Q: What is the target?

A: It is metalloproteinase inhibitor 3-like isoform X1 from the oyster Saccostrea cucullata, possibly just one domain of it. The binder is a helical minibinder of 79 residues.

Q: The target sequence is: MRLILTLCSLSLYLYYSEACTCLPIPPNGCGSDYSILGYVVGVRRIGQAPGDRNIYTVVVQRVFKRSKYLKYVIRIESNVSSAACGVNLQVGKTYVISGSVNKYRFSTNSCQYVREWRRIPLSQRKGLFCRKR

The starting binder is: SDDDDDFEFFDFDAKNPDLQAAYREFVKMVKEWEKEVEENGEDSEESEKKFEELNKEFKEIMKEIFKKNGLKDFDEFFD

Co-folded model of the target and the binder:
Amino acid sequence: MRLILTLCSLSLYLYYSEACTCLPIPPNGCGSDYSILGYVVGVRRIGQAPGDRNIYTVVVQRVFKRSKYLKYVIRIESNVSSAACGVNLQVGKTYVISGSVNKYRFSTNSCQYVREWRRIPLSQRKGLFCRKR
Amino acid sequence: SDDDDDFEFFDFDAKNPDLQAAYREFVKMVKEWEKEVEENGEDSEESEKKFEELNKEFKEIMKEIFKKNGLKDFDEFFD
């Protein structure tokens, strides 16, 4: 009885353990598959908690790191939950968004370089472009 | 070798009226697509085809603006 209750309690703690642990976030998205300046036009939620995702519809205004799959408007997935490293992008705002791409499926998370454009100091904006050397 | 890294591509948003007008119209077209998807259901083959057509239409609009204004770098970022 007591050993069973202890194991159940440990299992509950494991279920409630929230951890989004990242390496230090880099100063740009050049280590990612893509990095863009994008205007968020819309968001839709798909799936069911805890694995539900946001699908952001993003108009690409600038490319900092190219992917051959980029188009002028793309959809970018992120987990809803911050514990699952999700990002919260607001409709009507412009962000630098960096992340992964598998064919035409784009994704991002809170361990990537993701920042609202207007909050990026002017002195840091040149550093967003990736070197070709 | 380093001047290309300094290129500002922000001209679409602020300095070229044709680009800014095209961008605003494109945002409207994308919002209309979002509304149609919401009203008619998501993940249809038709809505995906319309999404691809948005990208094709805007590419043609941008090519014309690029040509009209002598802008060289736009296609470089999307090819």

Where do they meet?

A: Mainly on the target's strands, where V41, V59 and V73 offer a hydrophobic surface, with Y72 on an adjoining loop. Basic residues, including R44, R62, R66 and R75, also line the site. Binder helices 2 and 3 supply most of the contacts. Every structure and every effect on binding here is a computational prediction, not a measurement.

Q: With the starting design as the baseline, how do Y23K and V30R together affect complex formation?

A: They are predicted to leave it about the same. Both are in helix 2. K23 still touches the target's Y39 but loses the tyrosine's contacts with V59 and Q61. R30 gives up target V73, keeps V41, reaches G42 and hydrogen-bonds to T57. The pose shifts, and gains may offset losses. Neither mutation is kept.

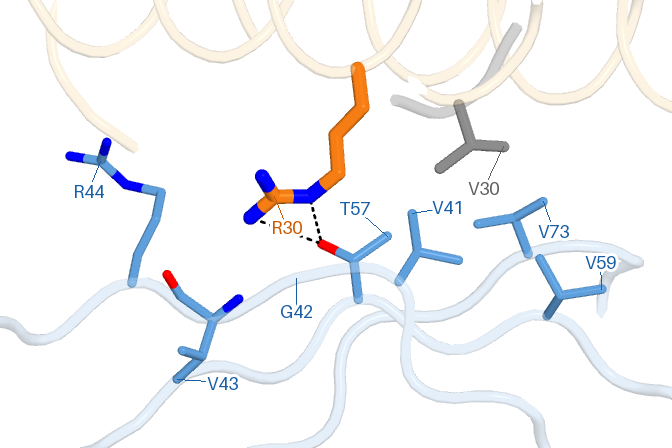
V30R beside target V41, G42, R44, T57, V59 and V73, with the old side chain gray, the new one orange and target residues blue. The close-ups each come from a single predicted structure, whose polar contacts are dashed; the text counts only contacts that most of the models share.

Q: What does F10L do to binding?

A: Nothing notable; predicted binding holds steady. In helix 1, F10 rests against the target's W117, while the smaller leucine finds no lasting partner. That aromatic contact appears dispensable, and the baseline stands.

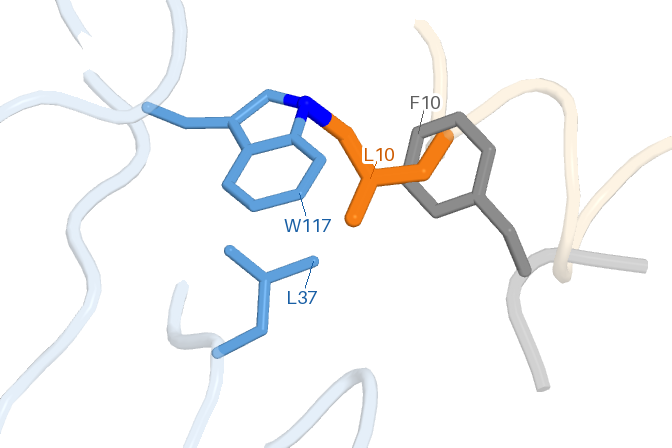
F10L near target L37 and W117, with the old binder overlaid on the new pose.

Q: Does the D2E variant hold the target more tightly?

A: Seemingly not; its modelled grip stays similar. Neither acid makes a steady target contact from this N-terminal loop, so an extra methylene has little to act on. The baseline keeps D2.

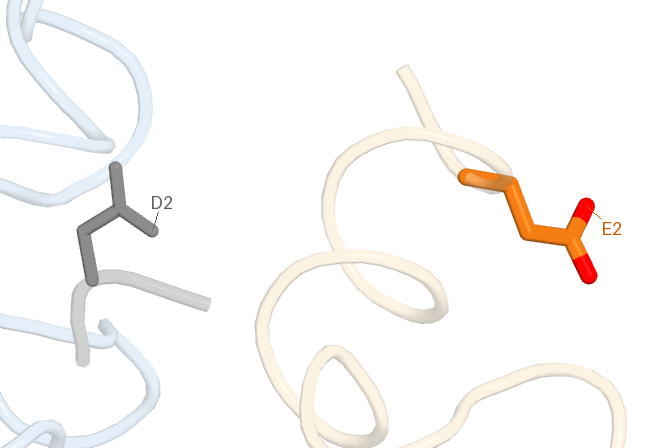
D2E, with the old binder overlaid on the new pose and no target residue close enough to draw.

Q: How would you characterise the effect of E34K with F77L?

A: Unfavourable: predicted binding suffers. In helix 2, E34 forms a salt bridge with the target's R44 and a hydrogen bond to T57, whereas lysine only touches G42. In helix 4, F77 lies against target V63, whereas leucine merely grazes R66. The pose also moves. Either mutation could be responsible, and both are dropped.

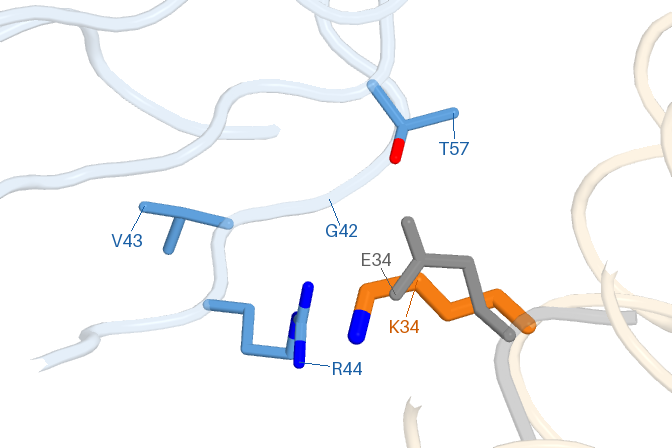
E34K beside target G42, V43, R44 and T57.

Q: Suppose someone swapped in E34R alone. Would that be an upgrade?

A: No, the prediction is more of a wash. The salt bridge disappears, but arginine lies along the target's V41, G42 and T57, hydrogen-bonding to T57 and the V43 backbone. Those contacts may compensate, so reversing the charge here is not necessarily costly. The baseline is unchanged.

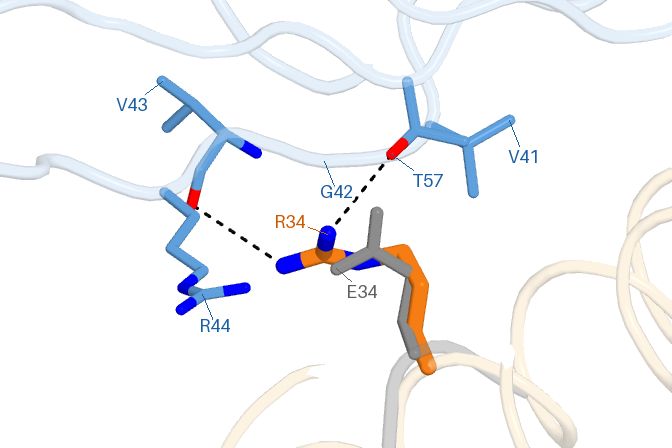
E34R beside target V41, G42, V43, R44 and T57.

Q: What is the outcome of E8D with E34F for complex formation?

A: Complex formation is predicted to be favoured. F34 trades the glutamate's polar bonds for packing across the target's G42, V43, R44 and T57, and binder V27 and V30 gain contact with target V59. In the N-terminal loop, D8 just brushes target Q61, which E8 does not. A flat ring plausibly suits the exposed strand at glycine, but neither mutation is tested alone. Both enter the new baseline.

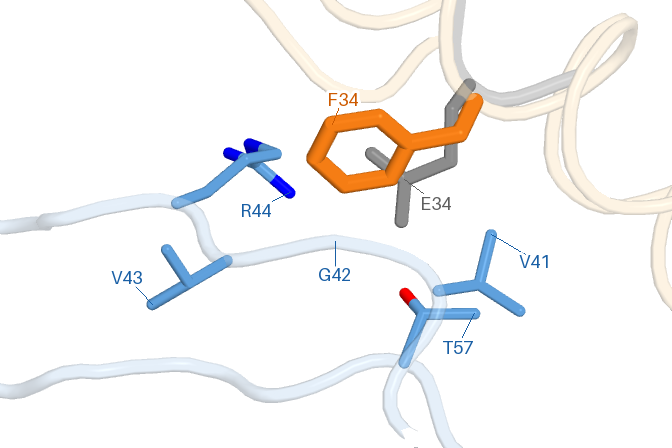
E34F beside target V41, G42, V43, R44 and T57.

Q: What does K31R do to binding?

A: Little; binding is expected to hold steady. This helix 2 position keeps its contact with the target's V41, and arginine adds a hydrogen bond to Y39. An exposed hydrogen bond competes with water, which may limit its value. K31 stays.

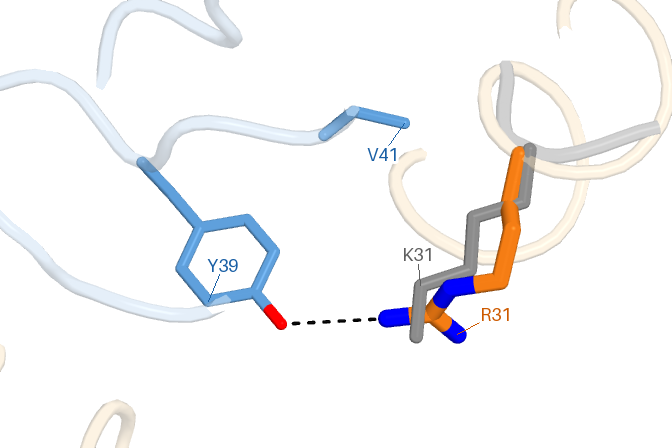
K31R beside target Y39 and V41.

Q: Does the variant with D4Y and K31Y hold on more tightly?

A: Seemingly not; the computed grip is similar. Y31 sits against the target's V41 much as lysine does, and position 4, in the N-terminal loop, has no steady partner either way. The new rings find no additional surface, and neither is kept.

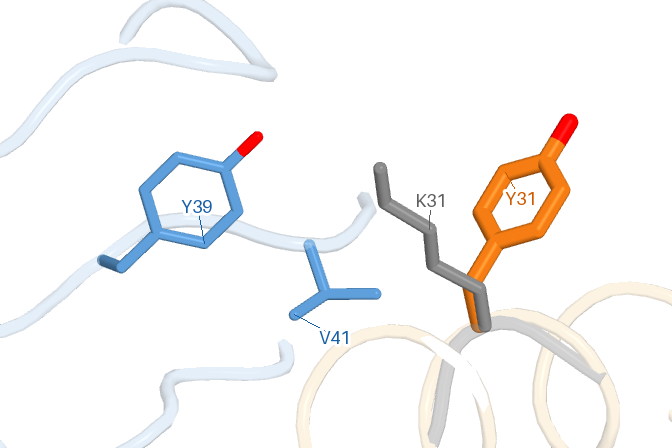
K31Y beside target Y39 and V41.

Q: What is the effect of D43E?

A: Neutral: predicted binding is essentially unaltered. Binder D43, in the loop between helices 2 and 3, makes no steady contact, while the longer glutamate forms salt bridges with the target's R44 and R75. The cost of stripping water from these charges may cancel their attraction. The mutation is not carried forward.

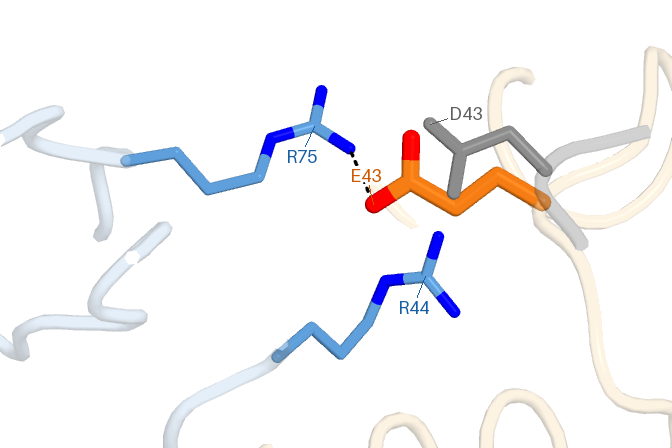
D43E beside target R44 and R75.

Q: Would swapping in D11Q be an upgrade?

A: No, it is modelled as a wash. D11 in helix 1 forms a salt bridge with the target's R62, and neutral glutamine loses touch with it. That ion pair seems to contribute little. The baseline remains.

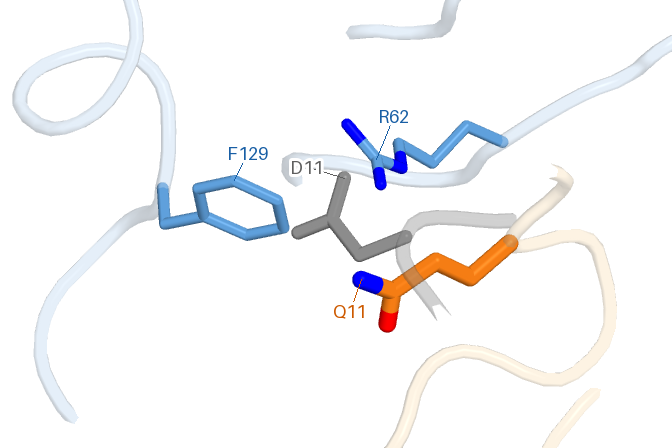
D11Q near target R62 and F129.

Q: How does D43Y affect complex formation?

A: It is predicted to favour it. Where aspartate has no steady partner, tyrosine packs against the target's R44 and R75. The pose shifts, and the backbone of binder G41 gains a hydrogen bond to R44. Aromatic rings can lie against arginine's flat, charged end, and since glutamate reaches the same residues without benefit, this packing may matter more than opposite charge. D43Y joins the baseline.

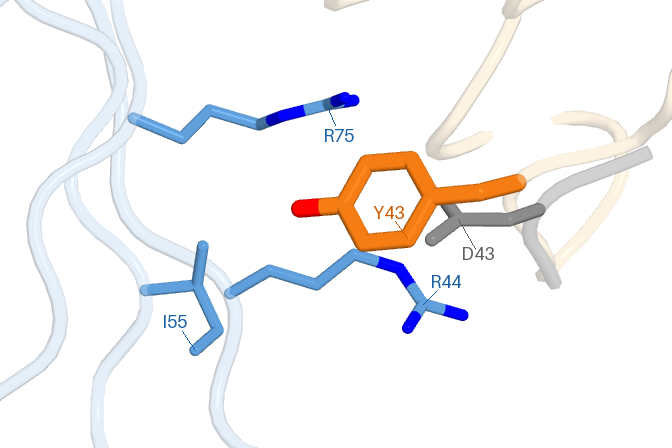
D43Y beside target R44, I55 and R75.

Q: What does F12L do to binding?

A: Nothing notable is predicted. In this baseline, F12 of helix 1 has no steady target contact, and leucine only skims the target's R62. Little changes at the interface, so F12 stays.

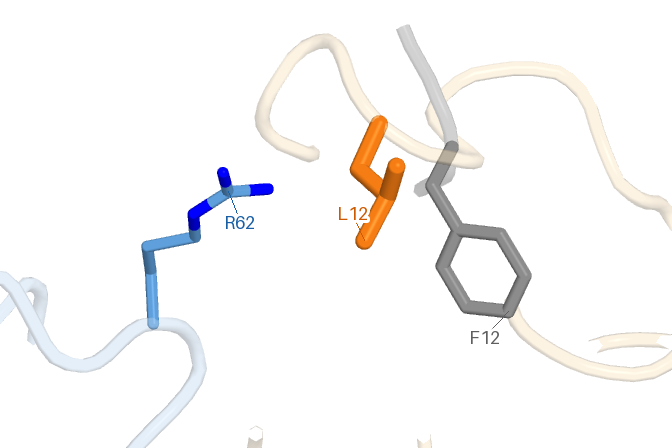
F12L near target R62.

Q: On this baseline, does K31R give a tighter hold?

A: Seemingly not; the modelled grip again stays similar. Lysine now rests on the target's Y39 and V41, and arginine exchanges that packing for a hydrogen bond to Y39. The trade looks even, and lysine is retained.

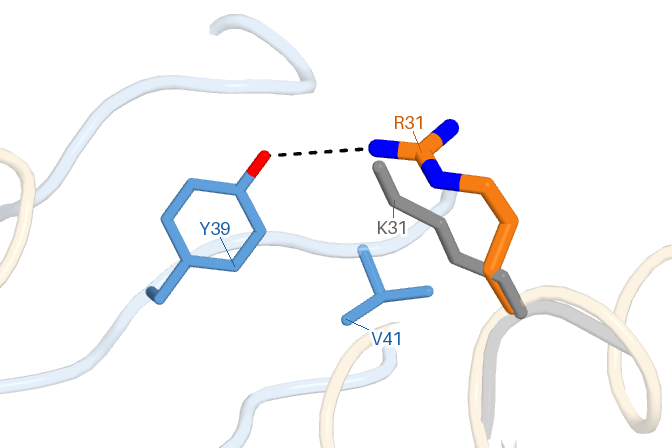
K31R beside target Y39 and V41, on the baseline carrying D43Y.

Q: How would you characterise F58Q with D79Q?

A: Neutral: computed binding is about the same. In helix 3, Q58 still lies against the target's Y72, as phenylalanine does. At the C-terminus, Q79 gains a backbone hydrogen bond with target R66. The pose shifts, and binder Y23 loses its hydrogen bond to the target's V60 backbone. One mutation could be masking the other, and neither is kept.

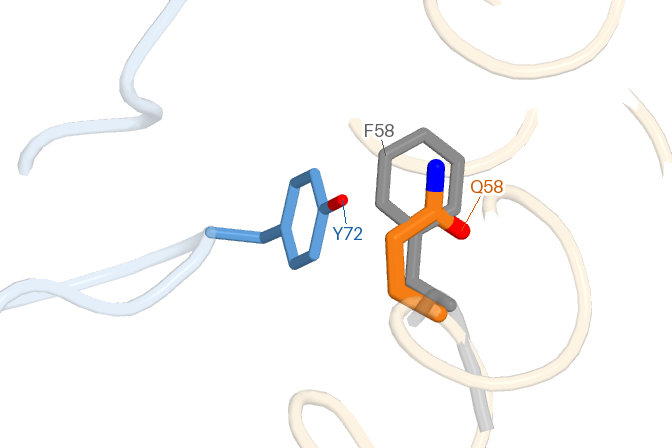
F58Q beside target Y72.

Q: Suppose someone swapped in E76D. Is that an upgrade?

A: No, it is expected to be a wash. E76 in helix 4 has a backbone hydrogen bond with the target's R66, while aspartate makes only glancing contact. That bond appears to carry little weight, and the baseline holds.

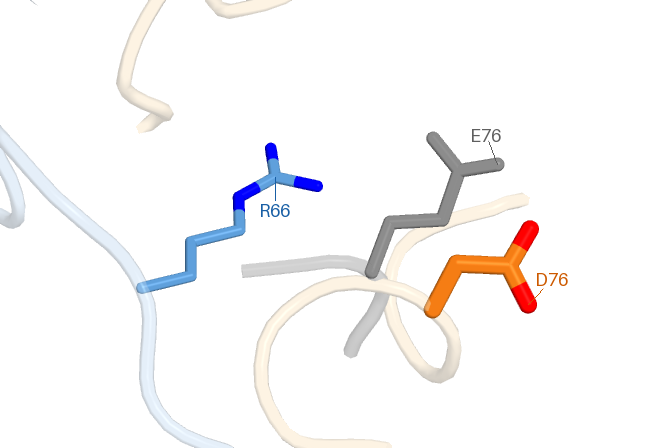
E76D near target R66.

Q: What outcome does F26W have for complex formation?

A: Complex formation is predicted to be strongly disfavoured. F26 in helix 2 nestles among the target's V59, Y72 and V73, but tryptophan keeps only V59. The pose shifts, and binder Y43 loses target R75. The larger ring probably cannot fit this central space and displaces the binder. F26 stays.

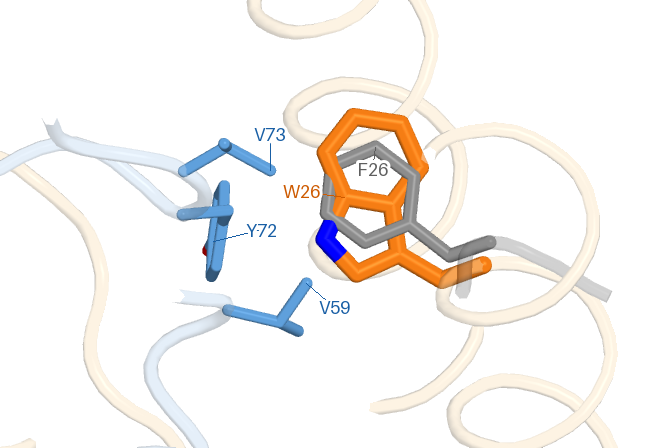
F26W beside target V59, Y72 and V73.

Q: What do F9Q and G41D together do to binding?

A: They weaken predicted binding. F9 in helix 1 packs against the target's R62, V63 and F129, and glutamine loses all of that. In the binder's loop, D41 preserves glycine's backbone hydrogen bond to target R44, though the overall pose moves. Lost hydrophobic packing is a plausible cause, but so is loop strain from replacing glycine. Both are dropped.

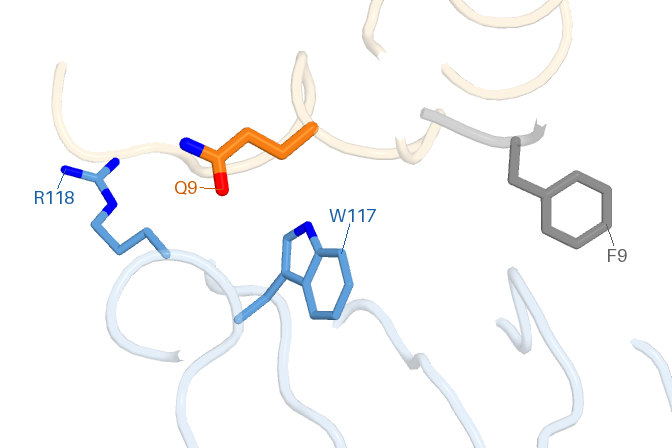
F9Q with target W117 and R118, the old binder overlaid on the new pose.

Q: Does the variant with F10W and F34G hold on more tightly?

A: Seemingly not; its predicted grip stays similar. Glycine gives up the packing of F34 on the target's G42, V43 and R44, while W10 settles against target Q61, where F10 only grazes R62. The pose shifts. Tryptophan may compensate, or F34 may matter less once Y43 is present; the contacts cannot settle it. The baseline is unchanged.

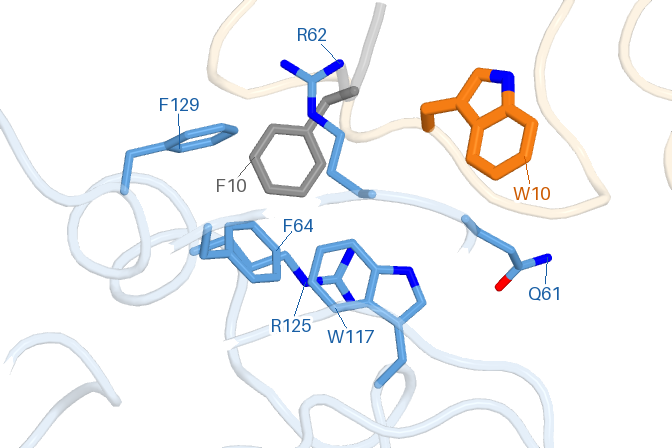
F10W among target Q61, R62, F64, W117, R125 and F129.

Q: What is the effect of F58V?

A: Unfavourable: modelled binding suffers. Valine still touches the target's Y72, but the pose shifts, and new contacts elsewhere do not make up for the change. The contacts alone do not explain the loss. Since glutamine is tolerated here alongside D79Q, a ring may be unnecessary, and valine may simply be too short or too poor a helix former. F58 stays.

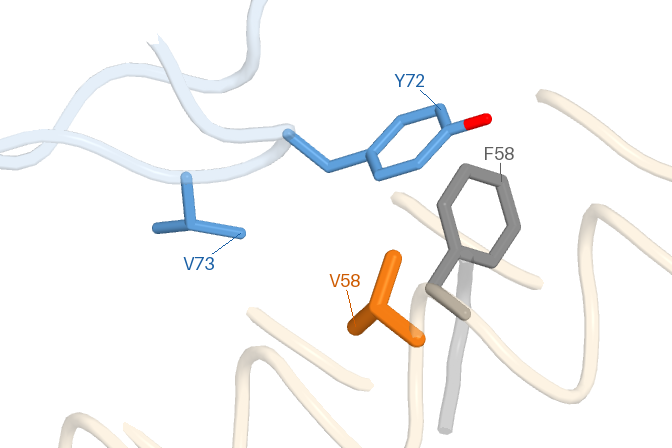
F58V beside target Y72 and V73.

Q: Which design is best overall?

A: The one carrying E8D, E34F and D43Y, which is predicted to bind better than the start and has a confidently modelled interface.

Its sequence is: SDDDDDFDFFDFDAKNPDLQAAYREFVKMVKEWFKEVEENGEYSEESEKKFEELNKEFKEIMKEIFKKNGLKDFDEFFD

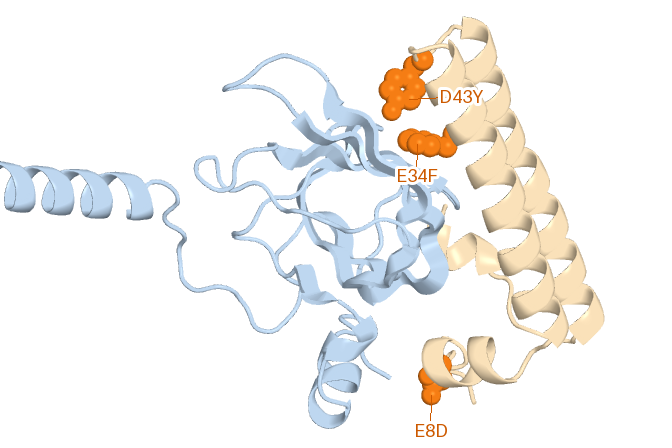
The final complex, with the target pale blue, the binder pale orange and side chains that differ from the start as orange spheres.

Q: What does this target want from a binder?

A: The predictions favour a closely fitted hydrophobic centre. Binder F26, V27, V30 and F51 cover the area around the target's V41, V59 and V73, while F58, K59, M62 and F78 gather around target Y72, and N55 hydrogen-bonds to the backbone there. Of these, position 26 gives the clearest lesson: phenylalanine fits, and tryptophan is best avoided. Position 58 does better with phenylalanine, or possibly glutamine, than with valine.

At the target's R44 and R75, the predictions favour aromatic packing over another acid, most clearly with tyrosine at binder position 43. Phenylalanine at 34 arrives in an improved pair but is not shown to be essential. Binder F9, G41 and F77 are prudent to keep, although their replacements lose ground only in paired mutations. Changes at binder positions 2, 4, 10, 11, 12, 31 and 76 make little predicted difference, and an extra exposed salt bridge or hydrogen bond should not be expected to improve binding by itself.